# Design review: a minibinder for 7,8-dihydroneopterin aldolase

The target is 7,8-dihydroneopterin aldolase from Actinomycetes.

Target sequence: MSQHDDANRGGGTLPGPGPDRITLTGVTGRGFHGVLAEEKRDGQPFIVDAVMYLDLRPAGRTDDLSRTVHYGEIAELIHHEIESRPVELIETLADRTARLILERYPSVDRVDLTVNKPEAPITVPFGNVAVSVSREREP

Starting binder sequence: NKALERRKKIFKHQYELAKNDPNAFRIFSVTVRDFAERYGIEELLKLDFSKLTAEELYKYLKKAIKELEKELKKQ

In silico complex, binder last:
Amino acid sequence: MSQHDDANRGGGTLPGPGPDRITLTGVTGRGFHGVLAEEKRDGQPFIVDAVMYLDLRPAGRTDDLSRTVHYGEIAELIHHEIESRPVELIETLADRTARLILERYPSVDRVDLTVNKPEAPITVPFGNVAVSVSREREP
Amino acid sequence: NKALERRKKIFKHQYELAKNDPNAFRIFSVTVRDFAERYGIEELLKLDFSKLTAEELYKYLKKAIKELEKELKKQ
């Protein structure tokens, strides 16, 4: 009769930002985002890192794929957002992509997403420029 | 070729960062691969960059750029 500790684990029952997460790094593609004509014409590489926060205990305890999210599908979603629907700002790309993940994967409570733009047309020497956003499910 | 000269300066800076920083090496590797894909540089495309040091990758990159510059002069 030891089922009591499973039924009430977590206490609050609310999904919130916890340590459980899926980290997906380095999704890379050529995109045409940017404000300058040469960016819109020629494109450049973008690198997206994403962290999806969700409760992983159900999947881990049952070995059941239906109880987590398919990170391969999320990688394809991100790659598609890199390659299509150009926007001017990487802030917009980051915001849109994070919100789309939340929309398509209801079990994900929060997405932290970084867009790297290492060939940005910056006139001084630099290594990388990136924008990071954190988005939670809207009420 | 102004675009190539700008790209060479970015590569040099990214390489200098990549020598001591794995995240900078990740970024450098992506930009080198994109360059290789854009110009069809098979010598770079066949390499597994994850098995190279930043110095080794930059050496391959410099060789590839030199060869590309020779081809561009023929045109």

All structures here are predicted, and the binding outcomes are computed from them, not measured.

## Both helices against the target's strands and loop

The first variant changes binder isoleucine 10 to glutamate and arginine 38 to alanine, and the predicted hold on the target loosens greatly. In the starting design, Ile10 on helix 1 has no stable contact, while Arg38 on helix 2 sits near the like charge of target Arg30. The variant cannot be placed reliably on the target, so contacts do not explain the loss.

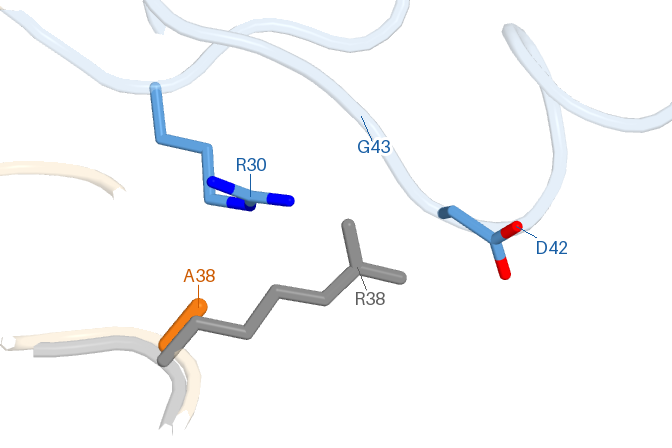
Arginine 38 to alanine, overlaid on the earlier pose, with the old side chain gray, the new one orange and target Arg30, Asp42 and Gly43 blue. Only one of the repeated predictions is pictured each time, with dashes for its possible hydrogen bonds; the text goes by what most predictions agree on, which may be fewer bonds.

The mutant with histidine 13 to glutamate and isoleucine 27 to glutamate is expected to bind far less avidly than the running best, still the starting design. Binder His13 rests on target Pro125 and Phe126, and binder Ile27 on target Asn116, Pro118 and Asn128. No dependable pose emerges for the mutant. Burying carboxylates in these patches is plausibly costly, though either mutation could be responsible.

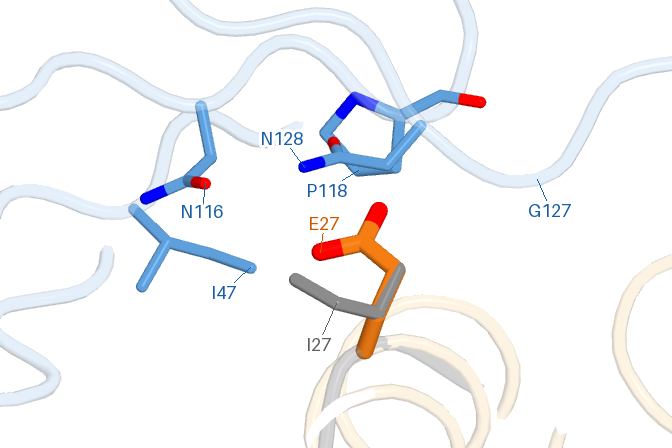
Isoleucine 27 to glutamate, overlaid on the earlier pose near target Asn116, Pro118 and Asn128.

The computed outcome of arginine 6 to methionine with isoleucine 27 to leucine is a large loss of binding. Methionine cannot make the hydrogen bond from binder Arg6 to the backbone of target Ala120, and leucine branches differently where Ile27 meets target Pro118. The new binding mode is uncertain, and the two effects cannot be separated.

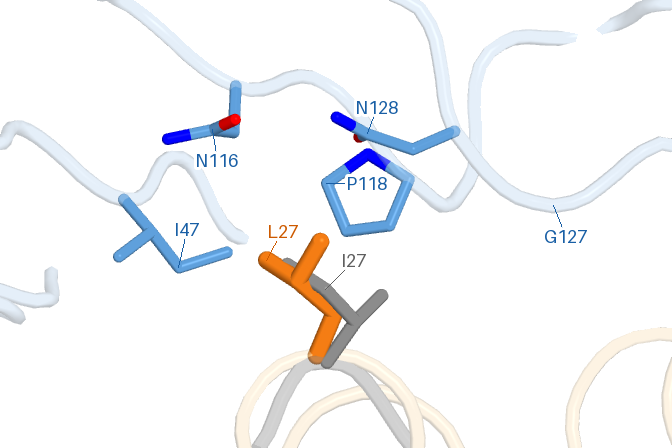
Isoleucine 27 to leucine beside target Asn116, Pro118 and Asn128.

Per the model, valine 30 to isoleucine probably lowers affinity for the target. Val30, on binder helix 2, lies against Thr28 and Ile47 on the target's strands, whereas isoleucine keeps only Ile47. The site seems to have little room for an extra carbon.

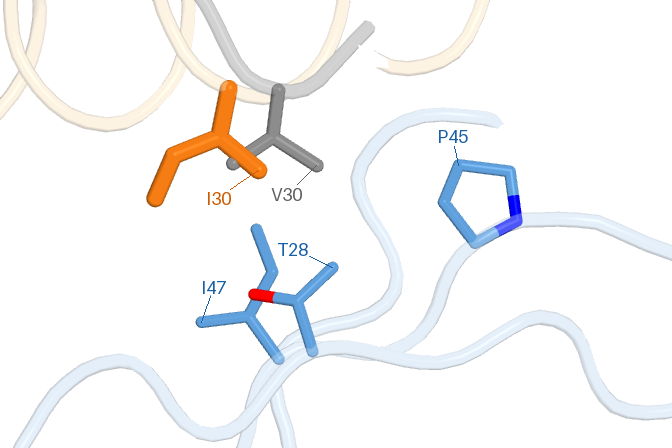
Valine 30 to isoleucine facing target Thr28, Pro45 and Ile47.

The arginine 26 to lysine variant is predicted to bind worse. Binder Arg26 forms a salt bridge with target Asp49, but lysine only grazes target Thr25, and new packing between binder Arg7 and target Glu119 does not compensate. Arginine's longer reach and broader charged tip may suit this spot better.

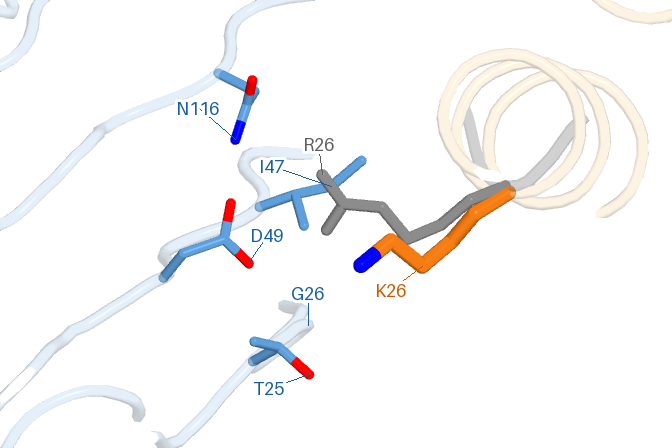
Arginine 26 to lysine near target Thr25, Ile47 and Asp49.

With leucine 17 to methionine, the binder's modelled hold is essentially unchanged. Leu17 on helix 1 only brushes target Gly127, and methionine settles against it more fully. That added contact apparently counts for little, and the starting design remains the running best.

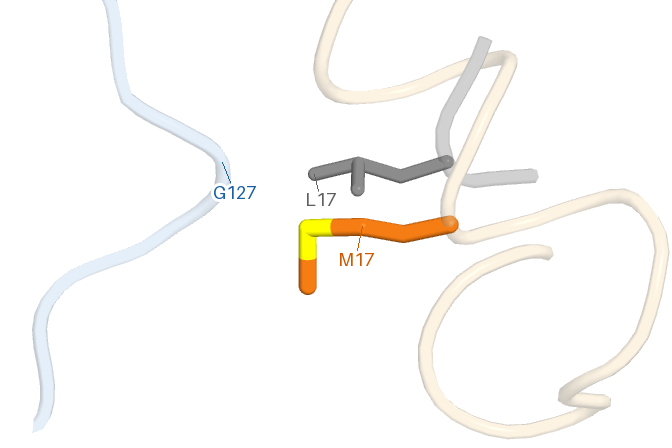
Leucine 17 to methionine next to target Gly127.

## Around target Glu119, Gly127 and Asp49

The aspartate 34 to serine mutant is expected to bind more avidly than the running best. Asp34 on binder helix 2 forms a salt bridge with target Arg30 and touches target Pro45, but also lies near the negative charge of target Glu119. Serine keeps the Pro45 contact and hydrogen bonds to Glu119. Replacing repulsion with a hydrogen bond seems to outweigh losing both the salt bridge and the bond from binder Arg6 to target Ala120. Ser34 is carried forward.

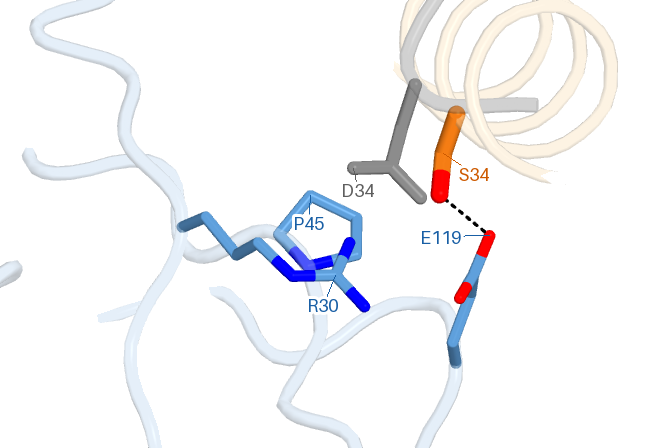
Aspartate 34 to serine among target Arg30, Pro45 and Glu119.

The predicted outcome of glutamine 14 to methionine with valine 30 to isoleucine is a large loss of binding. Binder Gln14 lies against target Gly127 and hydrogen bonds to its backbone, while binder Val30 now touches target Thr28, Pro45 and Ile47. The variant finds no convincing placement. Ile30 is already unfavorable alone, and removing the glutamine amide may add to the damage.

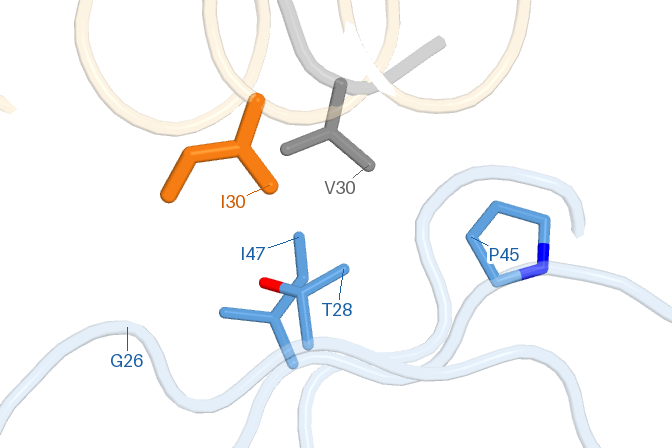
Valine 30 to isoleucine with target Gly26, Thr28, Pro45 and Ile47.

Per the model, isoleucine 10 to methionine with glutamine 14 to leucine probably lowers affinity. Ile10 contacts target Phe126 in the running best, but methionine turns to target Glu119. Leu14 still meets target Gly127, without the hydrogen bond. Binder Ile27 also loses target Asn116, and binder Ser34 its bond to Glu119, suggesting that these helix 1 mutations disturb the seating of helix 2.

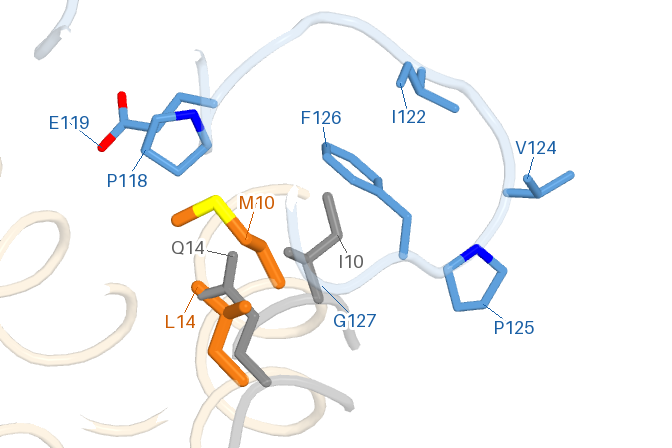
Glutamine 14 to leucine and isoleucine 10 to methionine near target Glu119, Phe126 and Gly127.

The variant with arginine 6 to asparagine and arginine 7 to glycine is predicted to bind far worse. Beforehand, Arg6 only skims target Ile122 and Thr123, and Arg7 target Glu119. Neither replacement keeps a stable contact, and binder Thr31 comes away from target Pro118. Such light contacts hardly explain so large a loss; glycine may also destabilize helix 1.

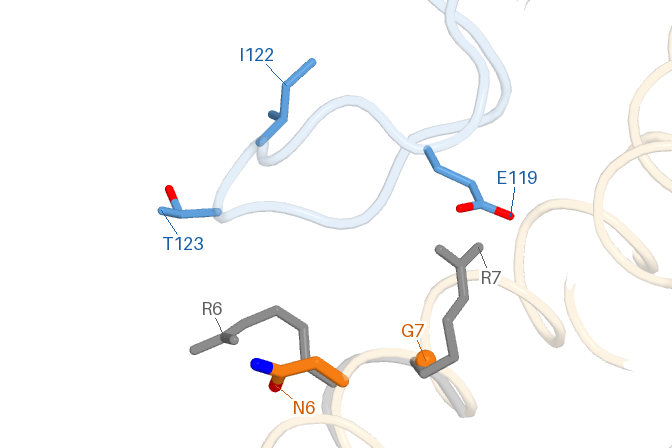
Arginine 6 to asparagine and arginine 7 to glycine near target Glu119, Ile122 and Thr123.

With arginine 26 to lysine, this time alongside Ser34, the binder's computed hold loosens. Here lysine does keep the salt bridge to target Asp49, so no lost contact accounts for the result. Both lysine variants suggest that arginine's shape matters beyond its charge.

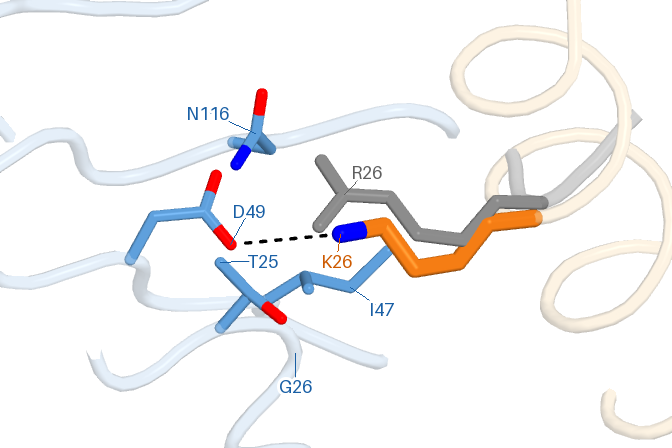
Arginine 26 to lysine beside target Thr25, Asp49 and Asn116.

## Helix 1 along the Pro125 loop, and the binder's periphery

The mutant with isoleucine 10 to asparagine and histidine 13 to valine is expected to bind more avidly than the running best. Asn10 keeps the packing against target Phe126 and adds a hydrogen bond to its backbone. Val13 covers target Pro125 and Phe126 as histidine does, and binder Lys9 now reaches Pro125. An amide for the exposed backbone and a compact nonpolar neighbor may seat the helix more closely, though neither mutation is tested alone. Both are carried forward.

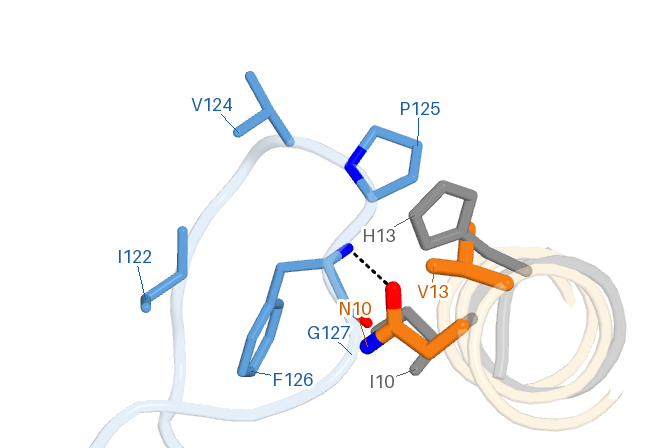
Histidine 13 to valine and isoleucine 10 to asparagine along target Val124, Pro125, Phe126 and Gly127.

The modelled outcome of lysine 2 to proline with alanine 54 to proline is no real change in binding. These positions, on binder helices 1 and 4, make no lasting target contact before or after, which probably explains their tolerance. Neither proline is kept.

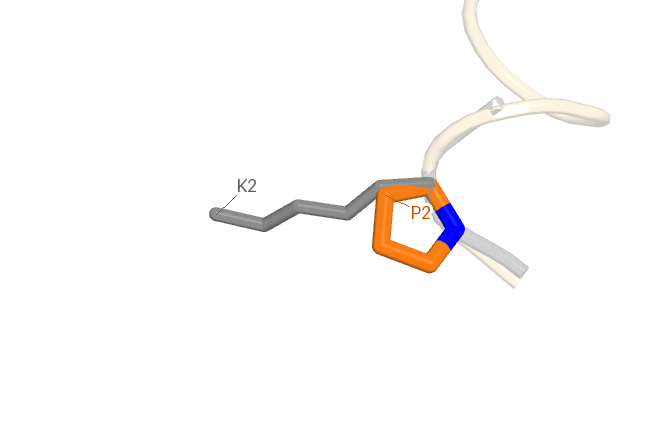
Lysine 2 to proline, with no target residue close enough to draw.

Per the model, arginine 6 to glutamine probably does not alter affinity. Arg6 now just grazes target Ile122, and glutamine makes similarly faint contacts from Ile122 through Pro125. The charge at binder position 6 appears dispensable in this background, but the running best retains arginine.

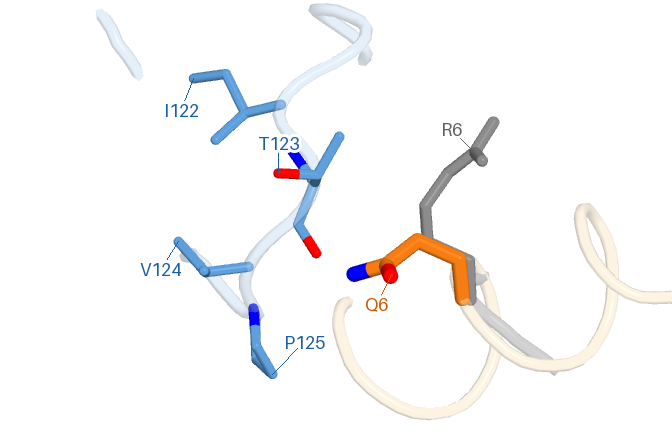
Arginine 6 to glutamine beside target Ile122, Thr123, Val124 and Pro125.

The variant with arginine 7 to glutamate and valine 13 to phenylalanine is predicted to bind far worse. In the running best, Arg7 forms a salt bridge with target Glu119. Glutamate loses that contact, and binder Arg38 pairs with Glu119 instead. Phe13 still lies on target Pro125 and Phe126. Charge reversal is a plausible cause, although the bulkier ring may contribute.

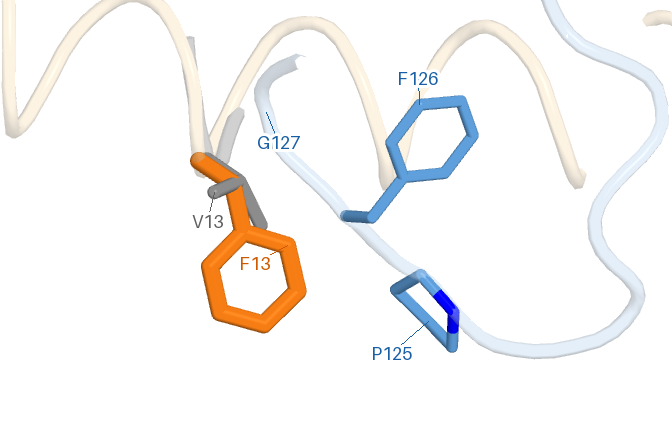
Valine 13 to phenylalanine against target Pro125, Phe126 and Gly127.

## The patches at target Pro45, Pro118 and Pro125

With arginine 7 to glycine and valine 30 to serine, the binder's predicted hold loosens. Gly7 gives up the salt bridge to target Glu119, and Ser30 keeps target Ile47 but loses Thr28 and Pro45. Binder Ile27 gains contact with Ile47, while binder Ser34 loses its bond to Glu119. Both the missing polar contacts and the thinner nonpolar packing could matter.

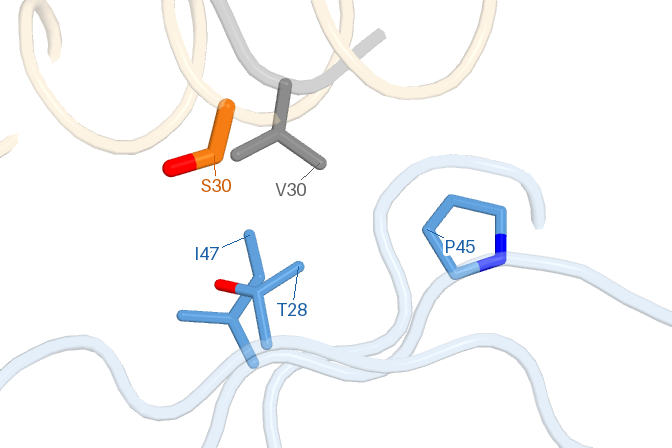
Valine 30 to serine facing target Thr28, Pro45 and Ile47.

The mutant with lysine 9 to leucine and leucine 17 to serine is expected to bind much as the running best does. Leu9 rests on target Pro125 just as lysine does, suggesting that this contact needs no charge. Ser17 gives up only a glancing touch on target Gly127. Neither mutation is kept.

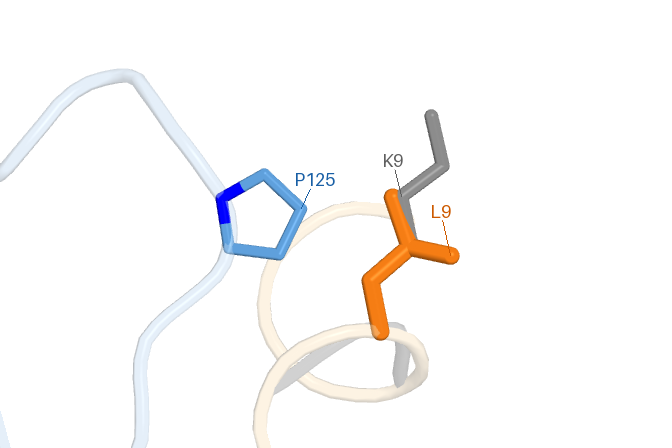
Lysine 9 to leucine next to target Pro125.

The computed outcome of threonine 31 to isoleucine with serine 34 to asparagine is a large loss of binding. Ile31 preserves the contact with target Pro118 and Asn34 that with target Pro45, but the hydrogen bond to target Glu119 disappears. That bond may not explain the whole loss; two larger side chains could also crowd this face of helix 2.

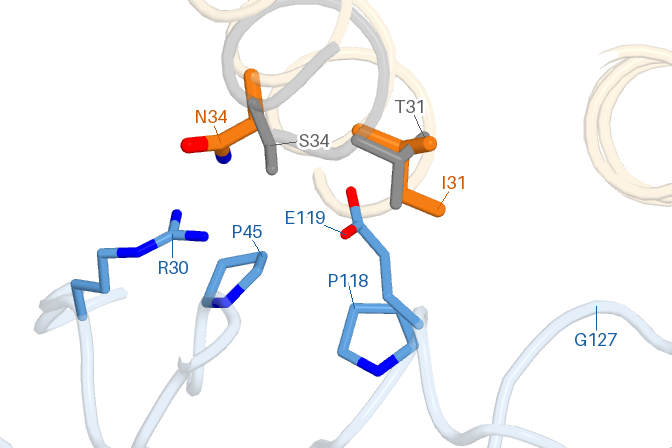
Serine 34 to asparagine and threonine 31 to isoleucine near target Arg30, Pro45, Pro118 and Glu119.

## The interface as a whole

The best design overall carries isoleucine 10 to asparagine, histidine 13 to valine and aspartate 34 to serine. It is predicted to bind far better than the starting design, with a confidently modelled interface.

Final binder sequence: NKALERRKKNFKVQYELAKNDPNAFRIFSVTVRSFAERYGIEELLKLDFSKLTAEELYKYLKKAIKELEKELKKQ

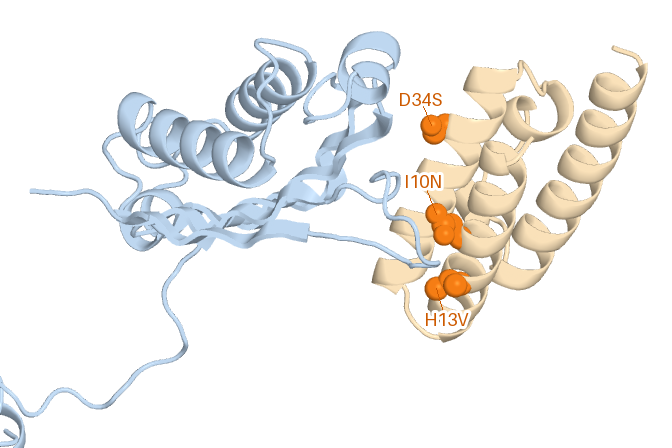
The final complex, with the target pale blue, the binder pale orange and the side chains that differ from the start as orange spheres.

On binder helix 1, the predictions favor side chains that complement the target's loop. Amides at positions 10 and 14 hydrogen bond to the backbone of target Phe126 and Gly127, a compact valine at 13 covers target Pro125 and Phe126, and arginine at 7 pairs with target Glu119. The evidence for these choices comes from paired mutations, so their individual worth is uncertain.

On binder helix 2, single mutations give firmer support. The predictions favor arginine at 26 for target Asp49, valine at 30 for target Thr28, Pro45 and Ile47, and a small, neutral serine at 34 beside target Glu119. Binder Ile27 and Thr31, both against target Pro118, are sensible to retain, since every paired variant that replaces either fares far worse.

The predictions argue against lysine at binder position 26, extra bulk at 30 and acidic side chains near target Glu119. Less directly, they disfavor glutamate at 10, 13 or 27, glycine at 7 and nonpolar replacements at 14. Binder positions 2, 9, 17 and 54 tolerate the substitutions tried, and position 6 accepts glutamine, so these are the likeliest places to adjust other properties at little cost to predicted binding.